The target is an FkbM family methyltransferase from Burkholderia, possibly a single domain of it. The site comprises the edge of a β-sheet and the helical surface beside it.

Target sequence: MHVDIQGGEAALIESCLSLLNEKVAYVLIGTHSKHIEGRLYDILAPAGWLIEMERPAFYQVKNWIPELIVDGVQAWRNPRFVPPGSIQ

Starting minibinder, 63 residues: QRSSSFYVVLVYFDPRGRPLPPPRFVSSGAESPEEARRRLERVIEEGAEEAEAVRERRRREAA

Co-folded model of the target and the binder:
């Protein structure tokens, strides 16, 4: 199980944002916490990236302990490389 | 891959929008934040170089 390093994974994306903007058309990011999901929106949306698909991470409380049971996924498109008018 | 659920898949496109093979990056096991950043930067740059090489090859094949 990956340790929940809140902000660390998102800070990594943020630190490489200029390279991502310049060179990468689309990112698919596996997420394991609500905090990371929120930070990615704070980083990517203002940089002009468009969310294309999201499956939120899902937690369930079992025996008074929260447990991640479904990993999250975010797919972001860089319109600098992929025109937003593409159908499908 | 470790048991980590955090991953980043980078996708590059040729000028006509067709996808090119992406590298996959997993941050687990990095010794420090600076090393993790350098790894991701390297993966991004190497993937971009590979994507450009594929685009050039395709241009030659189409000519």
């Amino acid at each position: 199980m990956h340790v929940d390093i809140q902000g660390g994974e998102a800070a990594l994306i943020e630190s490489c944002l200029s390279l991502l903007n310049e060179k990468v058309a689309y990112v698919l990011i596996g997420t394991h916490s609500k905090h990371i999901e929120g930070r990615l929106y704070d980083i990517l949306a203002p940089a002009g990236w468009l969310i294309e698909m999201e499956r939120p991470a899902f937690y369930q409380v079992k025996n008074w302990i929260p447990e991640l049971i479904v990993d999250g996924v975010q797919a972001w498109r860089n319109p600098r490389f992929v025109p937003p008018g593409s159908i499908q | 891959q470790r048991s980590s659920s955090f991953y980043v898949v980078l996708v590059y496109f040729d000028p006509r929008g067709r996808p090119l093979p992406p590298p996959r990056f997993v941050s687990s096991g990095a010794e420090s934040p600076e090393e993790a950043r350098r790894r991701l930067e390297r993966v991004i740059e190497e993937g971009a170089e590979e994507a450009e090489a594929v685009r050039e090859r395709r241009r030659r094949e189409a000519a």

All structures and outcomes here come from computation, not experiment. Mutations are always in the binder, and each variant is made from, and compared with, the best design so far.

Problem: Assume S4→P and F25→I are introduced. Is binding predicted to drop?

Solution: Yes, it is predicted to drop. F25, on the binder's second strand, rests against target L12, a contact the smaller isoleucine loses. In exchange, loop residue P4 only grazes target H32.

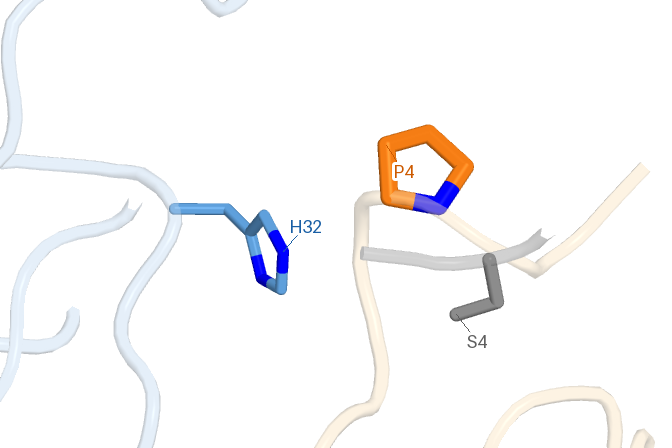
S4→P near target H32, with the old binder overlaid on the new pose; old side chains are gray, new ones orange and target residues blue. Each close-up shows one of several predicted models, with close polar atoms joined by dashes; the text goes by what most predictions agree on, which may be fewer bonds.

Problem: Are I44→Y and E45→D tolerated without loss of predicted affinity?

Solution: No, much of the predicted affinity is lost. I44, on the binder's helix, nestles among target L19, L20 and K23, with E45 alongside. Tyrosine may be too bulky there, but the variant cannot be placed reliably, so the cause is uncertain.

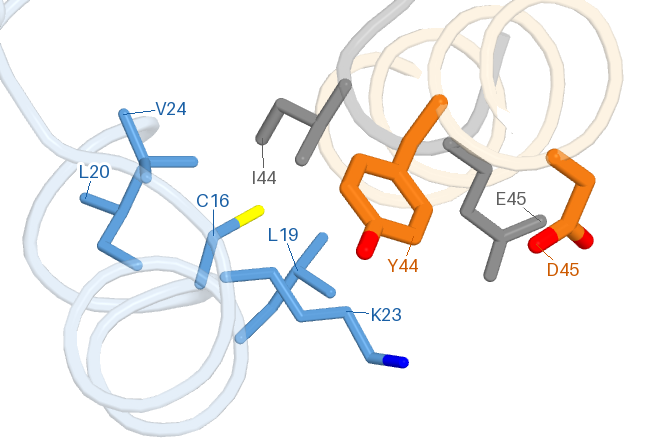
I44→Y and E45→D with target C16, L19, L20, K23 and V24.

Problem: How does the variant with L10→T, F13→L, E41→M and A48→P fare?

Solution: It is predicted to fare far worse. The original residues meet target V24, A25, L19 and K23, respectively, and no dependable binding arrangement remains. Proline may disrupt the helix, and threonine offers less nonpolar surface, but neither is tested alone.

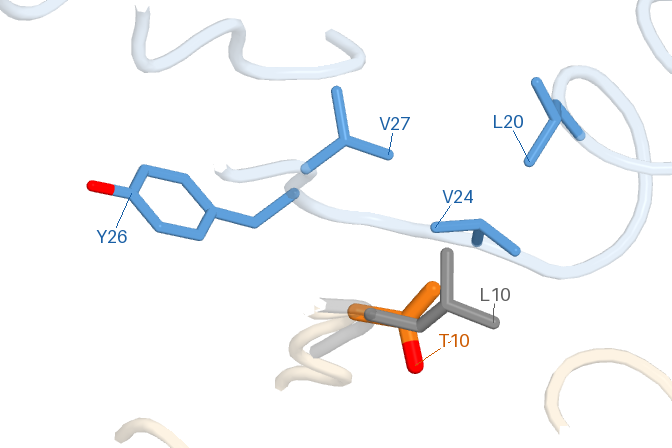
L10→T with target L20, V24, Y26 and V27.

Problem: Would F6→L strengthen the binder's modelled grip?

Solution: No, the modelled grip weakens. Loop residue F6 lies against target E9, while leucine also reaches target L12 and I29. These added contacts do not explain the loss; the flat aromatic ring may simply fit better.

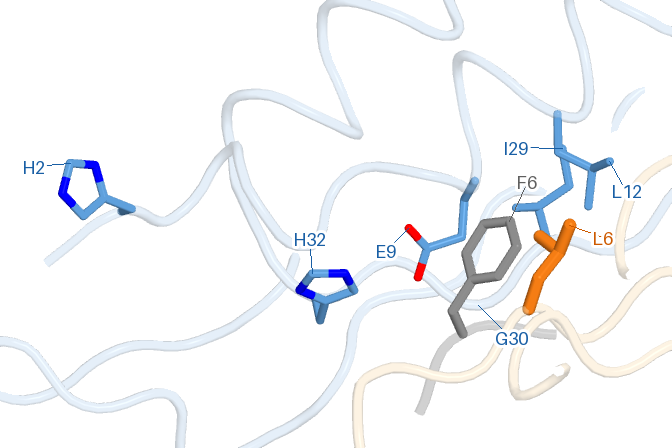
F6→L with target residues including E9, L12 and I29.

Problem: Do S4→I, V9→P, V11→M and F13→Y reduce predicted affinity?

Solution: Yes, predicted affinity decreases. On the binder's first strand, V9 forms backbone hydrogen bonds with target L28, and V11 with target A25 and Y26. These vanish, as does the contact of position 13 with target A25, while position 4 stays unengaged. The binder shifts, also breaking the bond from Y7 to target G30. Proline lacks a backbone NH and plausibly disrupts the strand pairing.

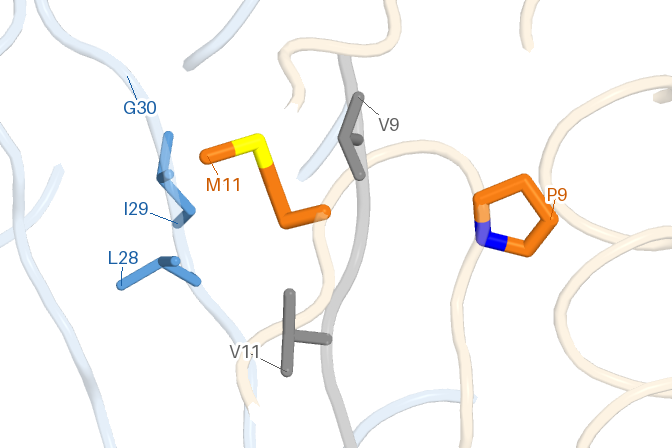
V11→M and V9→P with target L28, I29 and G30, the old binder overlaid on the new pose.

Problem: Judge the variant with S5→T, Y7→R, V11→I and E41→G: does predicted binding drop?

Solution: Yes, predicted binding drops. The binder shifts: R7 forms a salt bridge with target D71 and a hydrogen bond with target E9, T5 brushes target G8 and E9, and I11 meets target V24. Positions 7 and 11 lose their backbone pairing, and G41 scarcely reaches target L19. The new contacts apparently cannot compensate.

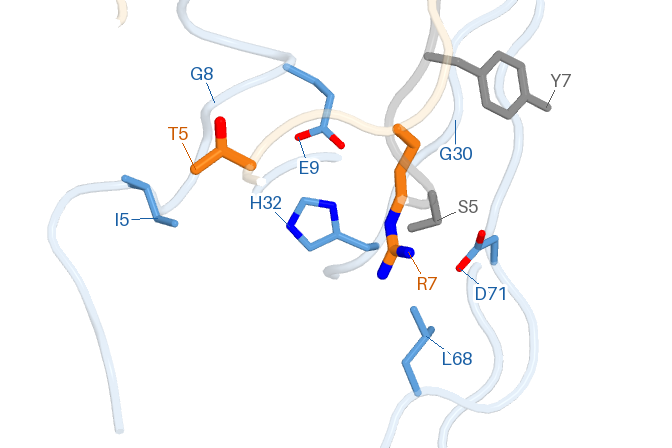
Y7→R and S5→T with target residues including G8, E9, G30 and D71.

Problem: Assume S5→R, V8→D, F13→V and E41→R are introduced. Is binding predicted to drop?

Solution: Yes, it is predicted to drop sharply, and no trustworthy complex emerges. Strand residue V8 normally sits against target I29. Burying aspartate's charge there is probably costly, though the other mutations may contribute.

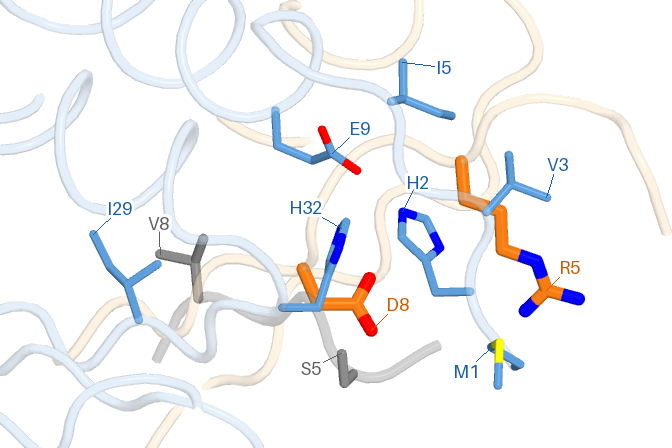
S5→R and V8→D overlaid on the earlier pose, with target residues including E9, I29 and H32.

Problem: Is V11→Y tolerated without loss of predicted affinity?

Solution: Yes, and predicted affinity even improves, so Y11 is carried forward. Tyrosine keeps the backbone bonds to target A25 and Y26 and still lies against Y26. Binder V9 now packs against target L28 and binder P15 against target Y26, which seems to outweigh F13 easing away from target A25.

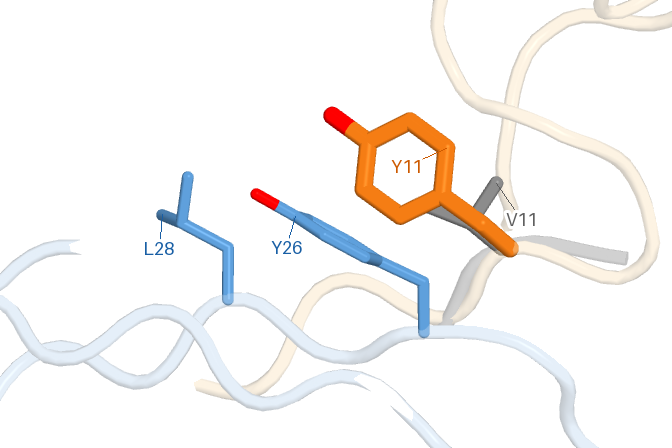
V11→Y with target Y26 and L28.

Problem: How does the variant with Y11→I and G17→L fare?

Solution: It is predicted to fare worse. Isoleucine keeps tyrosine's backbone bonds and its contact with target Y26, and loop position 17 has no lasting contact either way. The contacts leave this loss unexplained.

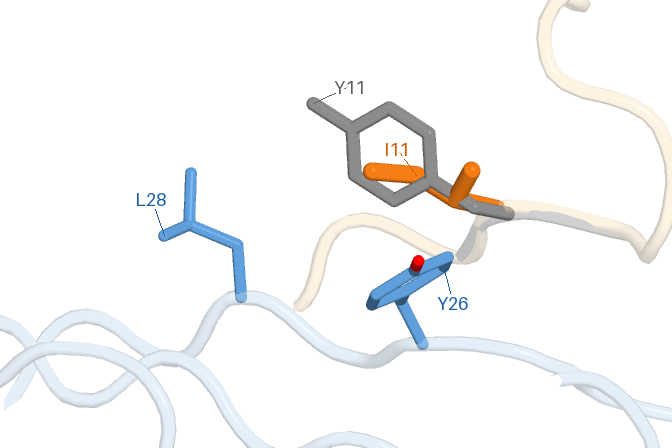
Y11→I with target Y26 and L28.

Problem: Would S3→T strengthen the modelled grip?

Solution: No, modelled binding stays roughly where it is. Neither serine nor threonine steadily engages the target from this loop position, and the mutation is not kept.

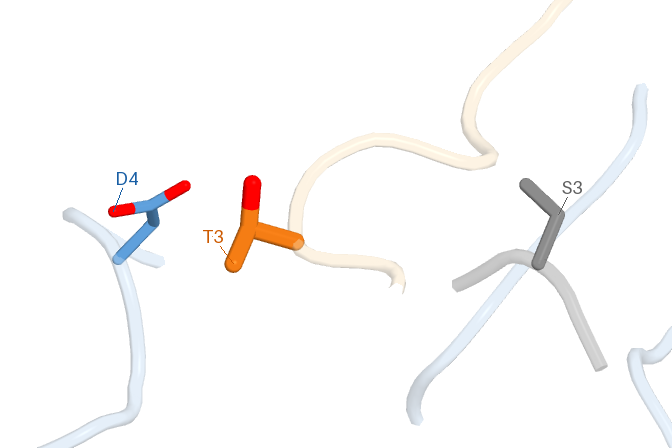
S3→T with target D4, the old binder overlaid on the new pose.

Problem: Does E45→D reduce predicted affinity?

Solution: No, predicted affinity seems steady. Helix residue E45 only brushes target L19 and K23, whereas aspartate forms a salt bridge with that lysine. Competition from water may cancel the benefit. E45 is retained, and this result points toward I44→Y as the trouble in the earlier pair.

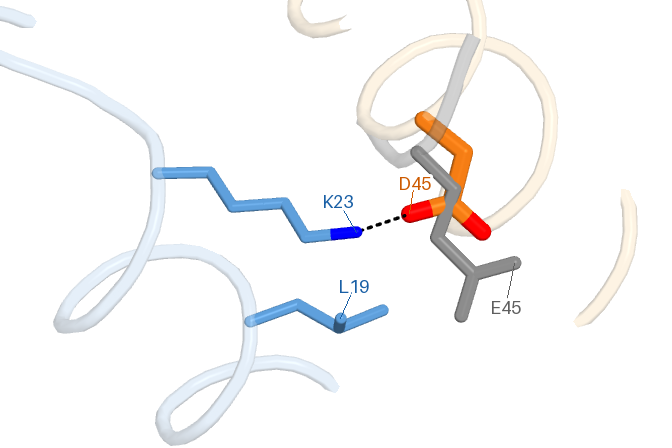
E45→D with target L19 and K23.

Problem: Judge the variant with Q1→S, Y11→I, F13→V and E41→A: does predicted binding drop?

Solution: No, predicted binding climbs, and all four mutations are carried forward. Where F13 only grazes target A25, V13 settles against target A25 and F81. I11 keeps the strand pairing, though binder P15 leaves target Y26. A41 has less contact with target L19, and position 1 stays free. Valine may fit this loop better, but no variant isolates it.

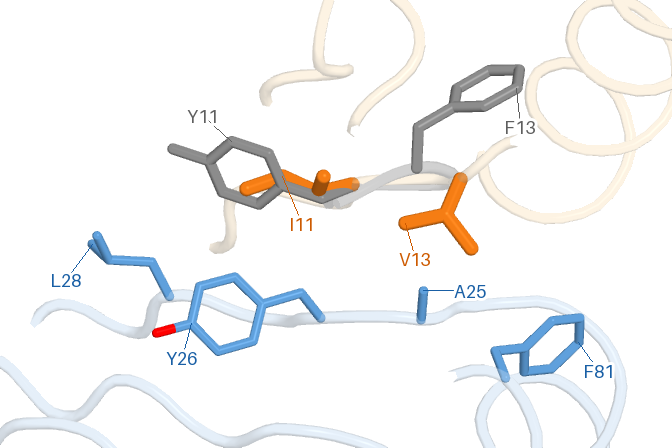
Y11→I and F13→V with target A25, Y26, L28 and F81.

Problem: Assume S4→P and L10→F are introduced. Is binding predicted to drop?

Solution: Yes, it is predicted to drop steeply. Strand residue L10 contacts target V24; phenylalanine adds target L20 and V27, while P4 skims target H32, L68 and D71. More contact need not mean a better fit: the ring may crowd the interface, or proline may constrain the loop unfavorably.

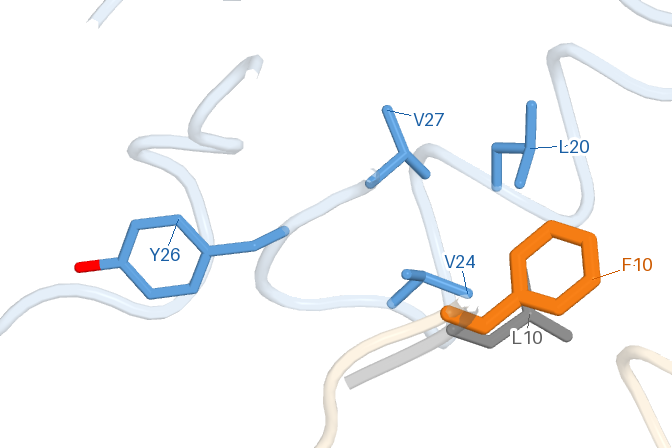
L10→F with target L20, V24, Y26 and V27.

Problem: Are I11→W and G17→I tolerated without loss of predicted affinity?

Solution: No, predicted affinity falls. Tryptophan keeps the backbone bonds and spreads from target Y26 onto V27 and L28, while I17 makes no lasting contact. However, binder V9 and V13 lose their packing against target L28 and A25. Target R77 gains a salt bridge with binder D14 but also approaches the like-charged binder R16. Displaced neighbors and repulsion may outweigh the gains.

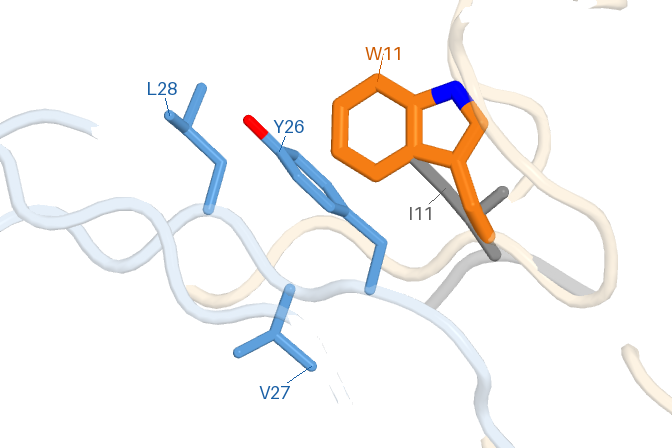
I11→W with target Y26, V27 and L28.

Problem: How does the variant with S5→P and A36→Q fare?

Solution: It is predicted to fare better, and both mutations are carried forward. S5 lightly touches target G30, H32 and D71, and proline only H32. Helix position 36 stays against target L12, which binder F25 now contacts again. Loop stiffening or better packing around that leucine could be responsible.

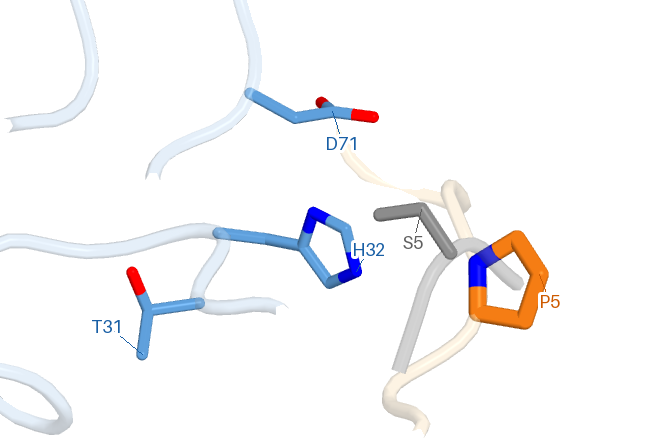
S5→P with target T31, H32 and D71.

Problem: Would F6→L and R39→A strengthen the modelled grip?

Solution: No, the modelled grip weakens. In the best design so far, F6 covers target E9, I13 and I29; leucine instead meets target E9 and L12. Binder Y7 also loses target L28, and F25 loses target L12. Helix position 39 has no steady contact either way, making F6→L the likelier cause.

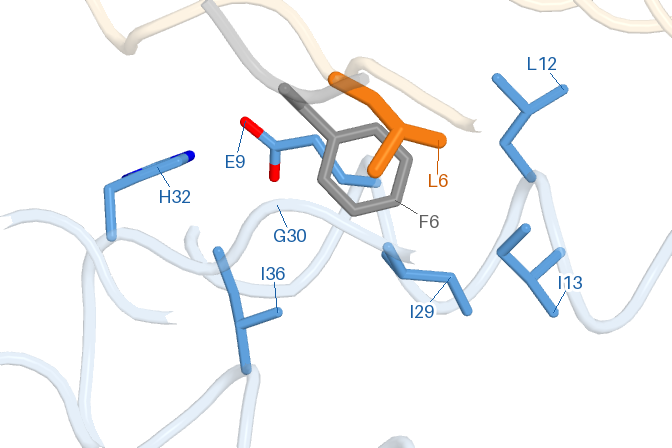
F6→L with target residues including E9, L12, I13 and I29.

Problem: Do R2→Y, Y7→H, V8→I and Q36→W reduce predicted affinity?

Solution: Yes, predicted affinity decreases. Histidine keeps the backbone bond to target G30 but gives up tyrosine's packing across target L28, I29 and G30. I8 gains target I13 as binder F6 loses it, and W36 stays on target L12 as binder F25 loses it, suggesting that the larger side chains displace their neighbors. Y2 makes only glancing contacts.

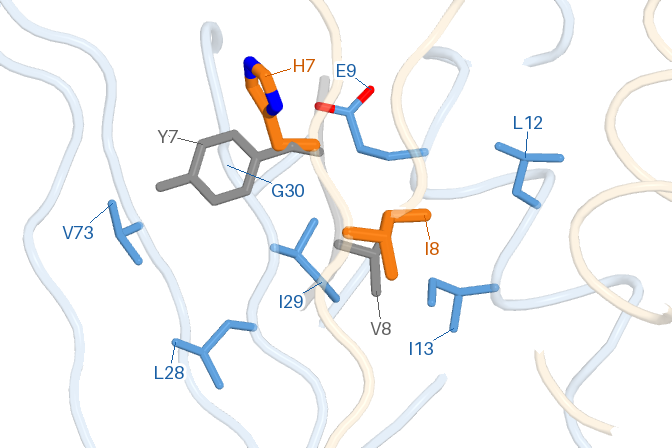
Y7→H and V8→I with target residues including I13, L28, I29 and G30.

Problem: Judge F6→L alone in the best design so far: does predicted binding drop?

Solution: Yes, predicted binding drops greatly. Leucine retains target E9 and I13 but loses target I29, and binder Y7 comes off target L28. With R39 unchanged, this supports a preference for phenylalanine's broader ring.

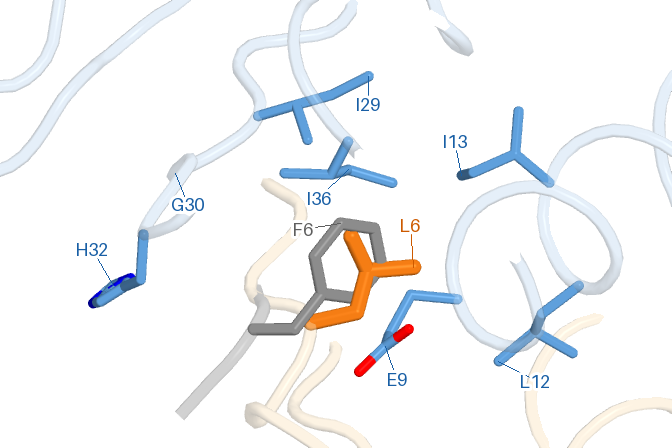
F6→L with target residues including E9, I13 and I29.

The best design overall is the variant that adds S5→P and A36→Q. Relative to the start, it carries Q1→S, S5→P, V11→I, F13→V, A36→Q and E41→A. It is predicted to bind far better, with a confidently modelled interface.

Final sequence: SRSSPFYVVLIYVDPRGRPLPPPRFVSSGAESPEEQRRRLARVIEEGAEEAEAVRERRRREAA

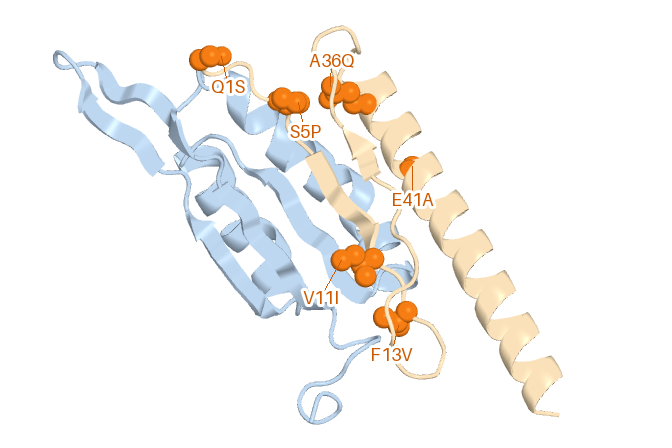
The final complex, with the target pale blue, the binder pale orange and side chains that differ from the start as orange spheres.

The predictions favor a binder that extends the target's sheet, with backbone hydrogen bonds from positions 7, 9 and 11 to target G30, L28, Y26 and A25. Along this stretch they favor phenylalanine at 6, tyrosine at 7 and moderately sized nonpolar residues at 8 to 10. At 11, tyrosine improves on valine, while isoleucine serves in a combination that includes valine at 13.

On the target's helical surface, the favored design covers target L12 with binder F25, Q36 and L40, and sets the aliphatic I44 against target C16, L19, L20 and K23. Either acidic residue at 45 can pair with that lysine.

The clearest thing to avoid is leucine at 6. Variants with several mutations also argue, less directly, against proline in the pairing strand or helix, charge at 8, and bulky aromatic rings at 10 or 44. Added contacts alone do not promise better predicted binding, especially when they cost backbone pairing or a neighbor's packing.